Substitutions in a minibinder against signal recognition particle receptor subunit beta

The starting design was a 78-residue minibinder with three helices, set against signal recognition particle receptor subunit beta, a GTPase from Desulfurobacteriaceae. Its first helix ran across the target's Phe73, Ile76, Val50 and Ile52, its second lay along Val63, Ile65 and Thr79, and its third made light contact near Leu39. All structures and outcomes here were computed, and none came from an assay.

Target sequence: MKKVIVCGPYNAGKTSFIKNVNPEEFVGTEENEIDIESLEALPTTTTVGVEINSVKIKGKEIVFIGLPGQEKFDFIWETVGSKFDGILFLVPSTATLRDASLYIDFFSQFESFKIAFKRLLVTYPEKLTSSKKETFSLLGVPIKVIDPTQQEEVKKFLEELSGEI

Starting binder: MEEEEERREILRRFLVDVAQLLAAYRKLGKEDFLDIIDEEIDNFEEILRRRGFTSREVEEVIDRLREEVRELRRRARR

In silico complex, binder last:
Amino acid sequence: MKKVIVCGPYNAGKTSFIKNVNPEEFVGTEENEIDIESLEALPTTTTVGVEINSVKIKGKEIVFIGLPGQEKFDFIWETVGSKFDGILFLVPSTATLRDASLYIDFFSQFESFKIAFKRLLVTYPEKLTSSKKETFSLLGVPIKVIDPTQQEEVKKFLEELSGEI
Amino acid sequence: MEEEEERREILRRFLVDVAQLLAAYRKLGKEDFLDIIDEEIDNFEEILRRRGFTSREVEEVIDRLREEVRELRRRARR
């Protein structure tokens, strides 16, 4: 089994990406909360958690874990995302360099970051300028431009990921 | 902020995350999610120890989570 972290700001398209990995197996934040003391689901509209999907490609089971996008969740980021085989940084094409670098800087502290598969996924490709793409290239993570709402684009990326992870 | 209140908020956020992994396990039946839960418990303990946020309440919750994971694995082998 390979574990891939998906992170980025709230509006980056993380949910669309993770859902389009395998739409029938997607587990979102509104699916359920479980009462841990009794393992019963706790219904709530205010709880924010990880989003989960998985897919099997060429005999590899790949689990995707989408982290909440707000900095106040840094304990969750470290608990869930300190060990990984891959990490995807989703950023909208309109994001500032500061917003994009926050996630890369945080996860670069972990040993997994050195050897993991890494991509900066720039979303909203129709708004992406050449100047902005050049700015994002300074972050030191290979760039891929993607529309995560398009399942075919996500599937093509998964084939690339599965060959390199 | 009071250390006790911060510790409880951190624990609550951890439990929400574990709950989502358990929901994934129940929906999909893949033991990989239980493996991830075990990894996250170990990571969470290390983070708490490093930051000095350990307590009896936290240790009891962690022990209970580990026992629940062991029970789920036993059921899967039957």

Each step tested a substitution in the incumbent, the best design up to that point.

Step 1. L28M replaced a first-helix leucine that rested against the target's Glu25. Compared with the starting design, it produced tighter predicted binding and joined the incumbent. Met28 also reached the target's Asn53 and Ser54. Methionine may have fitted this spot more comfortably, though contacts shifted elsewhere too, with the binder's Glu9 and Ile10 meeting the target's Phe73.

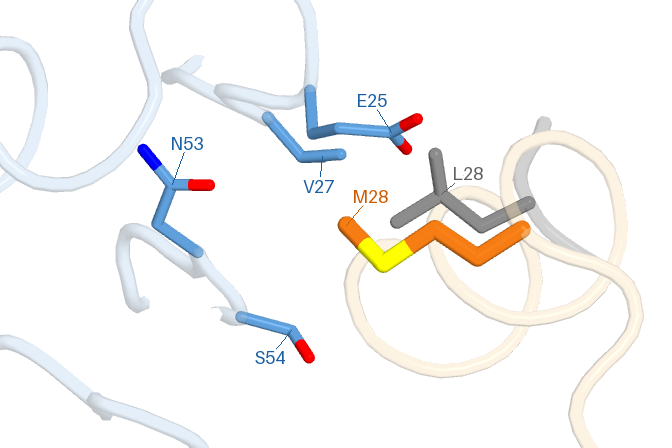
L28M, with the old side chain in gray, the new one in orange and target residues Glu25, Val27, Asn53 and Ser54 in blue. In every panel, a dashed line is a polar contact in that particular model; the text follows the consensus of the predictions, so the two can differ.

Step 2. A19G removed a first-helix methyl group that touched the target's Ile34. Our calculations indicated that it was roughly neutral toward complex formation, so alanine stayed. Gly19 only grazed the target's Asn32 and Ile34, suggesting that the methyl had contributed little.

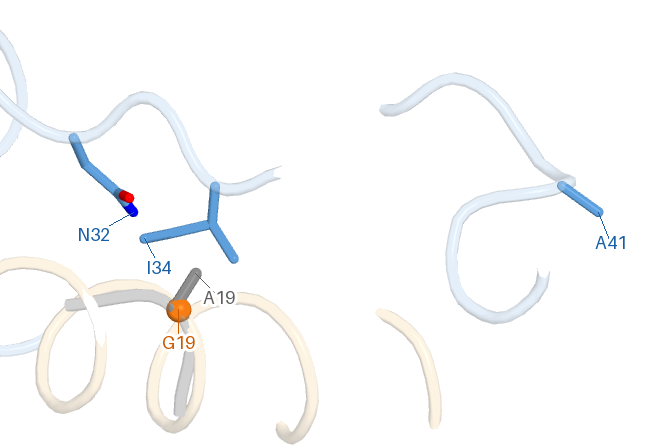
A19G beside the target's Asn32, Ile34 and Ala41.

Step 3. The change was M28F, putting a ring where methionine met the target's Glu25, Asn53 and Ser54. The binder's predicted hold became looser. Phe28 kept the same partners, but the binder's Glu9 and Ile10 left the target's Phe73. The rigid ring may have nudged the whole helix.

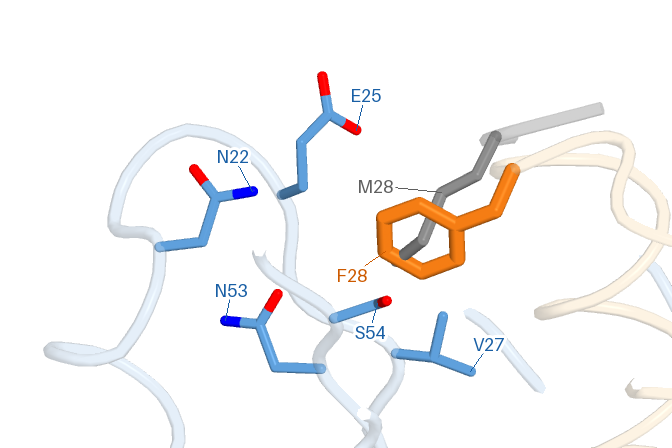
M28F among the target's Glu25, Val27, Asn53 and Ser54.

Step 4. R8L replaced a first-helix arginine with no lasting target contact. Predicted binding went down. Leu8 had no steady partner either, so the contacts did not explain the loss.

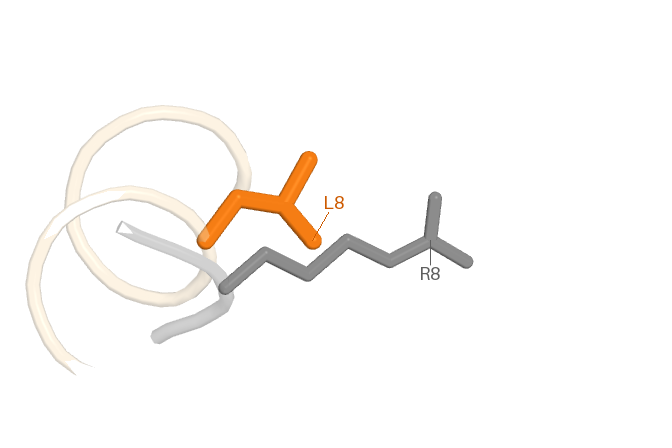
R8L, with no target residue near enough to draw.

Step 5. M28K brought a positive charge to the methionine's place beside the target's Glu25, Asn53 and Ser54. Against the incumbent, it produced much looser predicted binding. Lys28 formed a salt bridge with Glu25 and hydrogen bonds to Ser54, while the binder's Arg13 lost its salt bridge to the target's Glu71. The new polar contacts perhaps failed to repay the cost of stripping water from lysine.

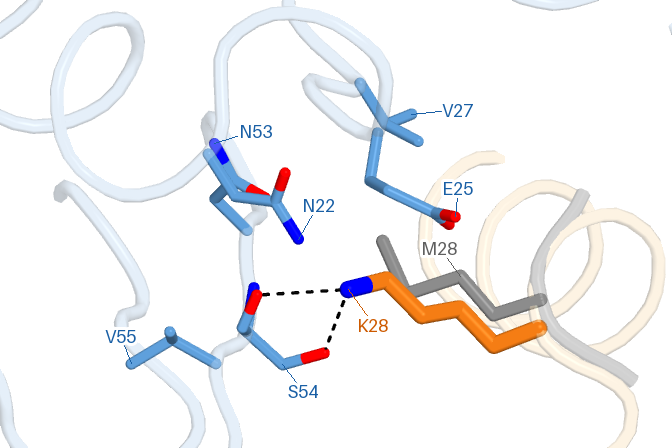
M28K near the target's Glu25, Asn53, Ser54 and Val55.

Step 6. F44L altered a second-helix phenylalanine that leaned on the target's Thr79. Our calculations indicated that it disfavored complex formation. Leu44 hardly reached Thr79, so the larger ring probably filled that gap better.

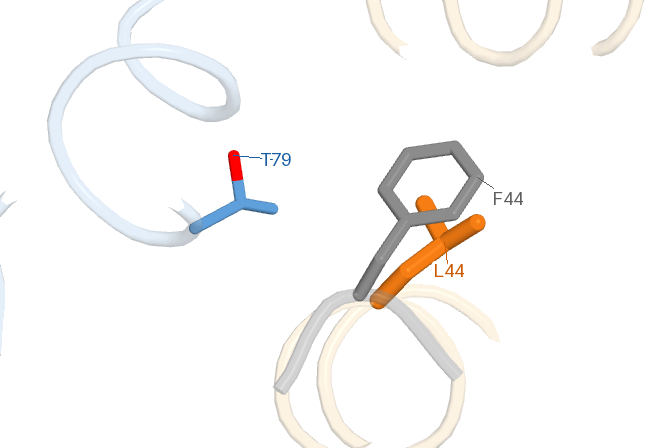
F44L opposite the target's Thr79.

Step 7. Next came F14H, at a first-helix ring that also lay against the target's Thr79. The modelled hold was far looser. His14 touched both Thr79 and the target's Phe75, but a polar ring was probably a poor match for this largely hydrophobic patch.

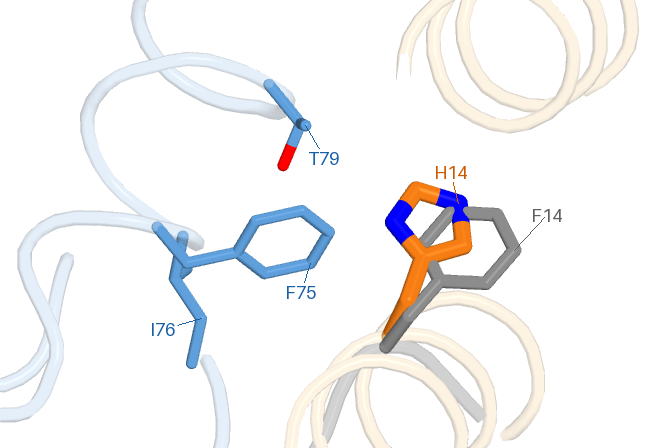
F14H with the target's Phe75, Ile76 and Thr79.

Step 8. L21K swapped out a first-helix leucine that sat on the target's Ile52. Predicted binding fell sharply. Lys21 reached Ile52 and the target's Ile65 but found no salt bridge, likely leaving its charge stranded among nonpolar side chains.

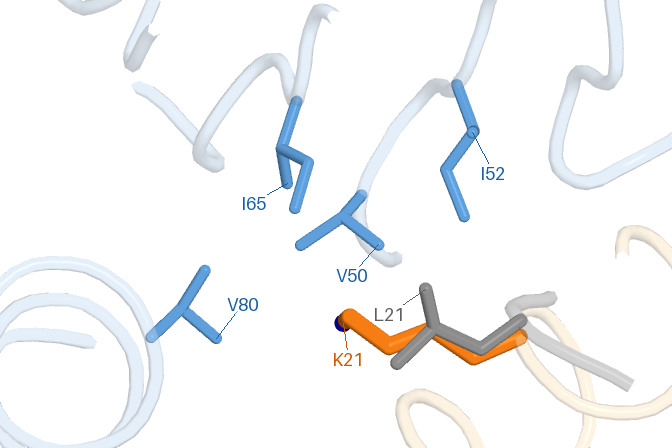
L21K amid the target's Val50, Ile52, Ile65 and Val80.

Step 9. M28V shortened the side chain that spanned the target's Glu25, Asn53 and Ser54. It produced predicted binding about equivalent to the incumbent's, and methionine was retained. Val28 touched only Glu25, while the binder's Lys30 regained polar contacts with Glu25 and Ser54. Methionine's reach thus seemed dispensable, and the contacts left leucine's poorer showing unexplained.

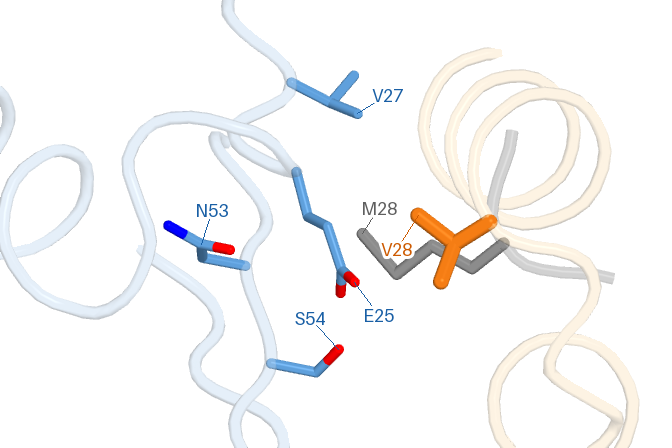
M28V next to the target's Glu25, Val27, Asn53 and Ser54.

Step 10. V16G removed a first-helix side chain that pressed against the target's Thr47. Our calculations indicated that it favored complex formation, and it joined L28M in the incumbent. Gly16 had no steady contact, but the binder's Glu9 now lay against the target's Lys72. Glycine usually destabilizes a helix, so relief of crowding near the Thr47 loop may have outweighed that cost.

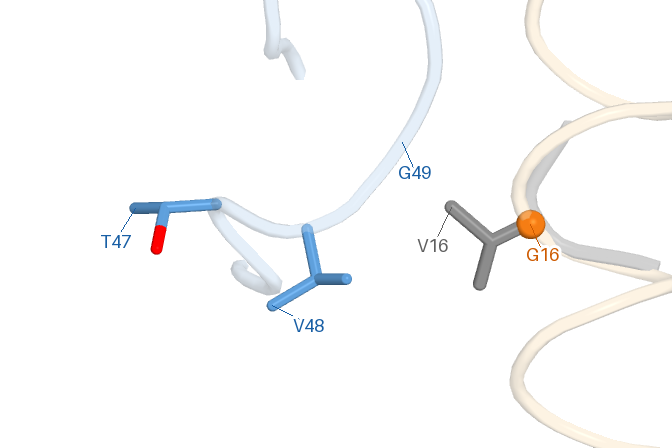
V16G facing the target's Thr47, Val48 and Gly49.

Step 11. The change was D17H, at a first-helix aspartate that touched the target's Val50 and hydrogen-bonded to its backbone. The predicted hold loosened greatly. His17 met Val50 and the target's Ile76 without that bond, which had probably helped anchor the helix.

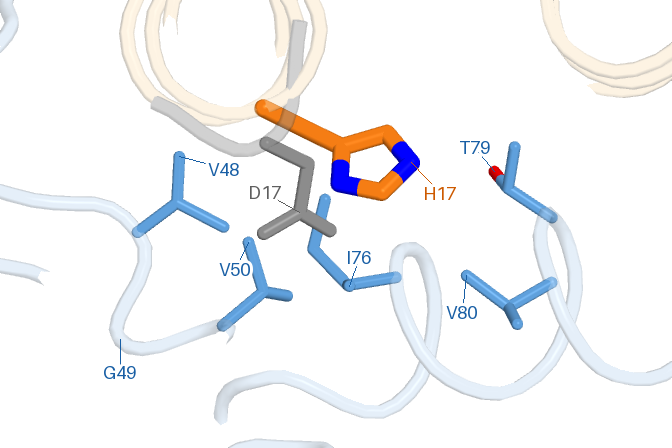
D17H near the target's Val48, Gly49, Val50 and Ile76.

Step 12. R64M replaced a third-helix arginine that only brushed the target's Ser38. Computed binding dropped steeply. Met64 had no steady contact, and the binder's distant Glu9 lost its salt bridge to the target's Lys72. Losing a positive charge near the target's acidic Asp35 and Glu37 may have mattered, but the contacts gave no direct explanation.

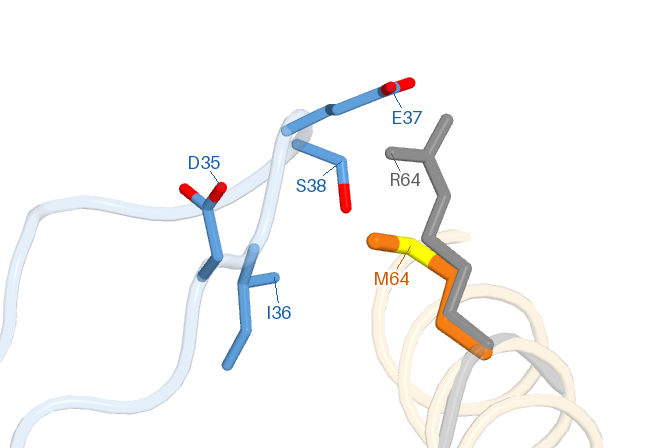
R64M by the target's Asp35, Ile36, Glu37 and Ser38.

Step 13. D17E added a methylene to the aspartate bonded to the target's Val50 backbone. Relative to the incumbent, it produced far looser predicted binding. Like histidine, Glu17 touched the target's Val50 and Ile76 but missed the hydrogen bond. Since the charge was unchanged, aspartate's short reach appeared to be what this site needed.

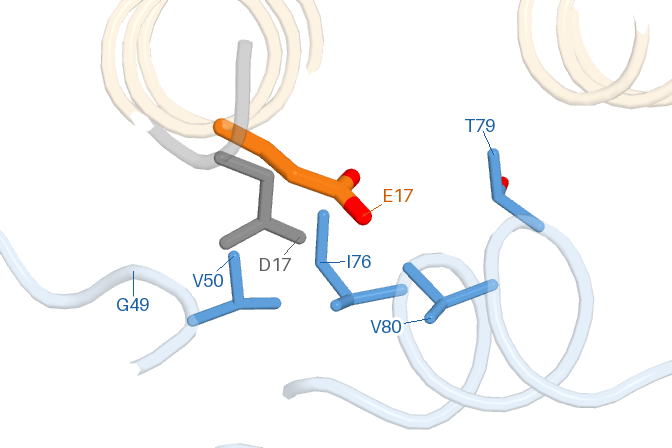
D17E alongside the target's Gly49, Val50 and Ile76.

Step 14. R26T changed a first-helix arginine that had no steady partner on the target. Our calculations indicated that it strongly disfavored complex formation. Thr26 had none either, and the binder's Glu6 and Glu9 lost contacts with the target's Phe73 and Lys72, respectively. Nothing local explained this, although threonine's lower helix propensity may have contributed.

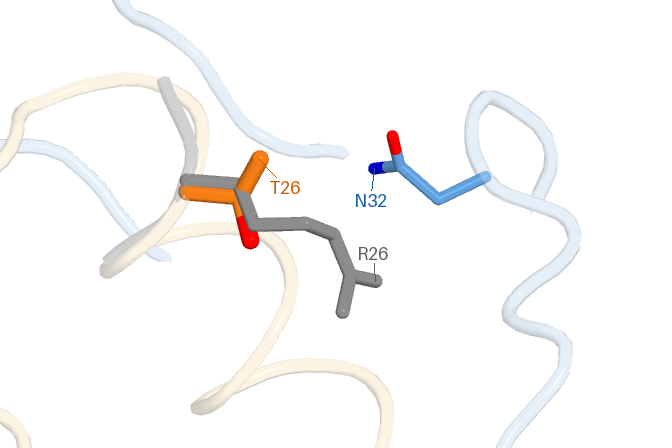
R26T with the target's Asn32.

Step 15. I36T put a smaller, polar residue where a second-helix isoleucine met the target's Ile65. The binder's modelled hold was looser. Thr36 lost that contact and merely skimmed the target's Lys3, probably leaving a hydrophobic surface less well covered.

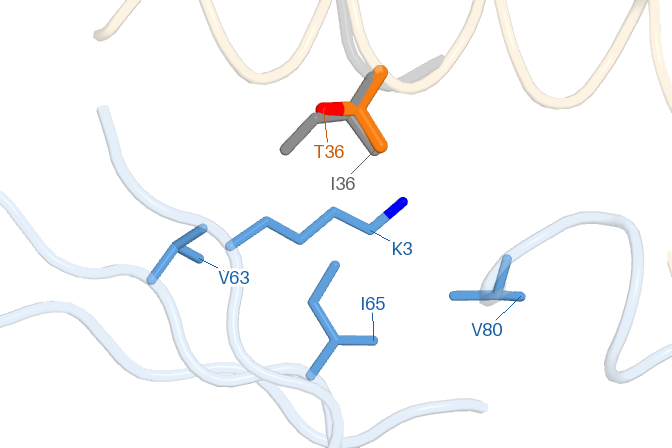
I36T near the target's Lys3, Val63, Ile65 and Val80.

Step 16. A24G took away a first-helix methyl group that rested on the target's Ile52. Predicted binding went down a long way. Gly24 left Ile52 and scarcely touched the target's Val27. This methyl apparently filled useful space, and glycine may also have weakened the helix.

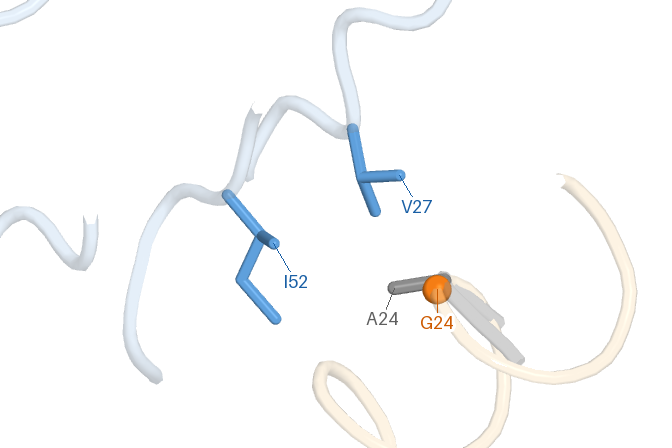
A24G by the target's Val27 and Ile52.

Step 17. R13Y replaced a first-helix arginine that lay against the target's Val48, Glu71 and Ile76 and formed a salt bridge with Glu71. It produced looser predicted binding than the incumbent. Tyr13 nestled among the target's Val48, Phe73, Phe75 and Ile76, but that bridge disappeared, as did the one between binder Glu9 and target Lys72. Aromatic packing apparently could not make up for them.

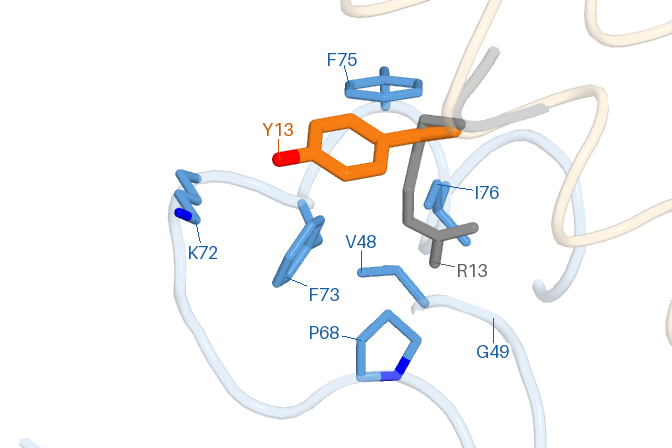
R13Y among the target's Val48, Phe73, Phe75 and Ile76.

Step 18. K30P altered the loop after the first helix, where lysine touched the target's Met1 and formed a salt bridge with its Glu61. Our calculations indicated that it heavily disfavored complex formation. Pro30 kept only Met1. Both the missing charge pair and proline's constrained backbone were plausible causes.

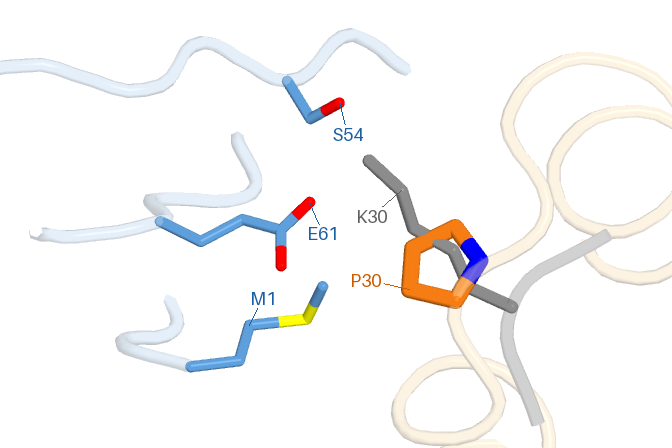
K30P beside the target's Met1, Ser54 and Glu61.

The best design overall carried L28M and V16G. It was predicted to bind far better than the start, with a confidently modelled interface.

Final binder: MEEEEERREILRRFLGDVAQLLAAYRKMGKEDFLDIIDEEIDNFEEILRRRGFTSREVEEVIDRLREEVRELRRRARR

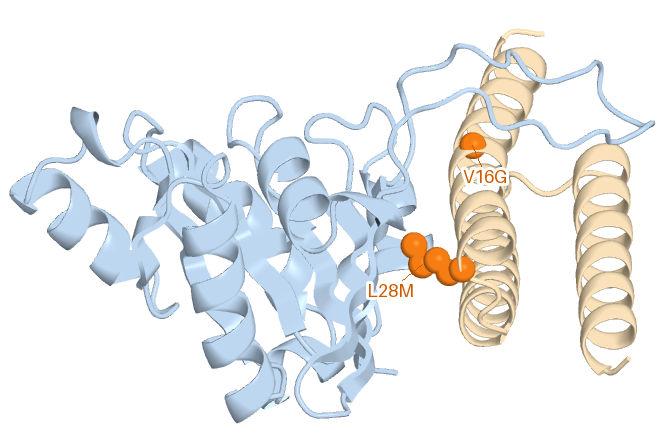
The final complex, with the target in pale blue, the binder in pale orange and the changed side chains as orange spheres.

The predictions favored nonpolar binder residues over the target's hydrophobic surfaces: Leu21 and Ala24 on Ile52, Ile36 on Ile65, and Phe14 and Phe44 near Thr79, although Phe14 no longer touched it steadily in the final model. The binder's Ile10, Phe33 and Ile47 also covered these surfaces but were never varied. Position 28 did best with methionine or valine, and position 16 preferred glycine to valine.

Among polar contacts, the predictions favored the binder's short Asp17 at the target's Val50 backbone, Arg13 paired with the target's Glu71, and Lys30 paired with its Glu61. They argued against charge or polarity in the hydrophobic patches, a ring or lysine at position 28, and smaller side chains at 24, 36 or 44. They also favored keeping the binder's Arg8, Arg26 and Arg64, whose replacement lowered predicted binding even though they made little or no target contact.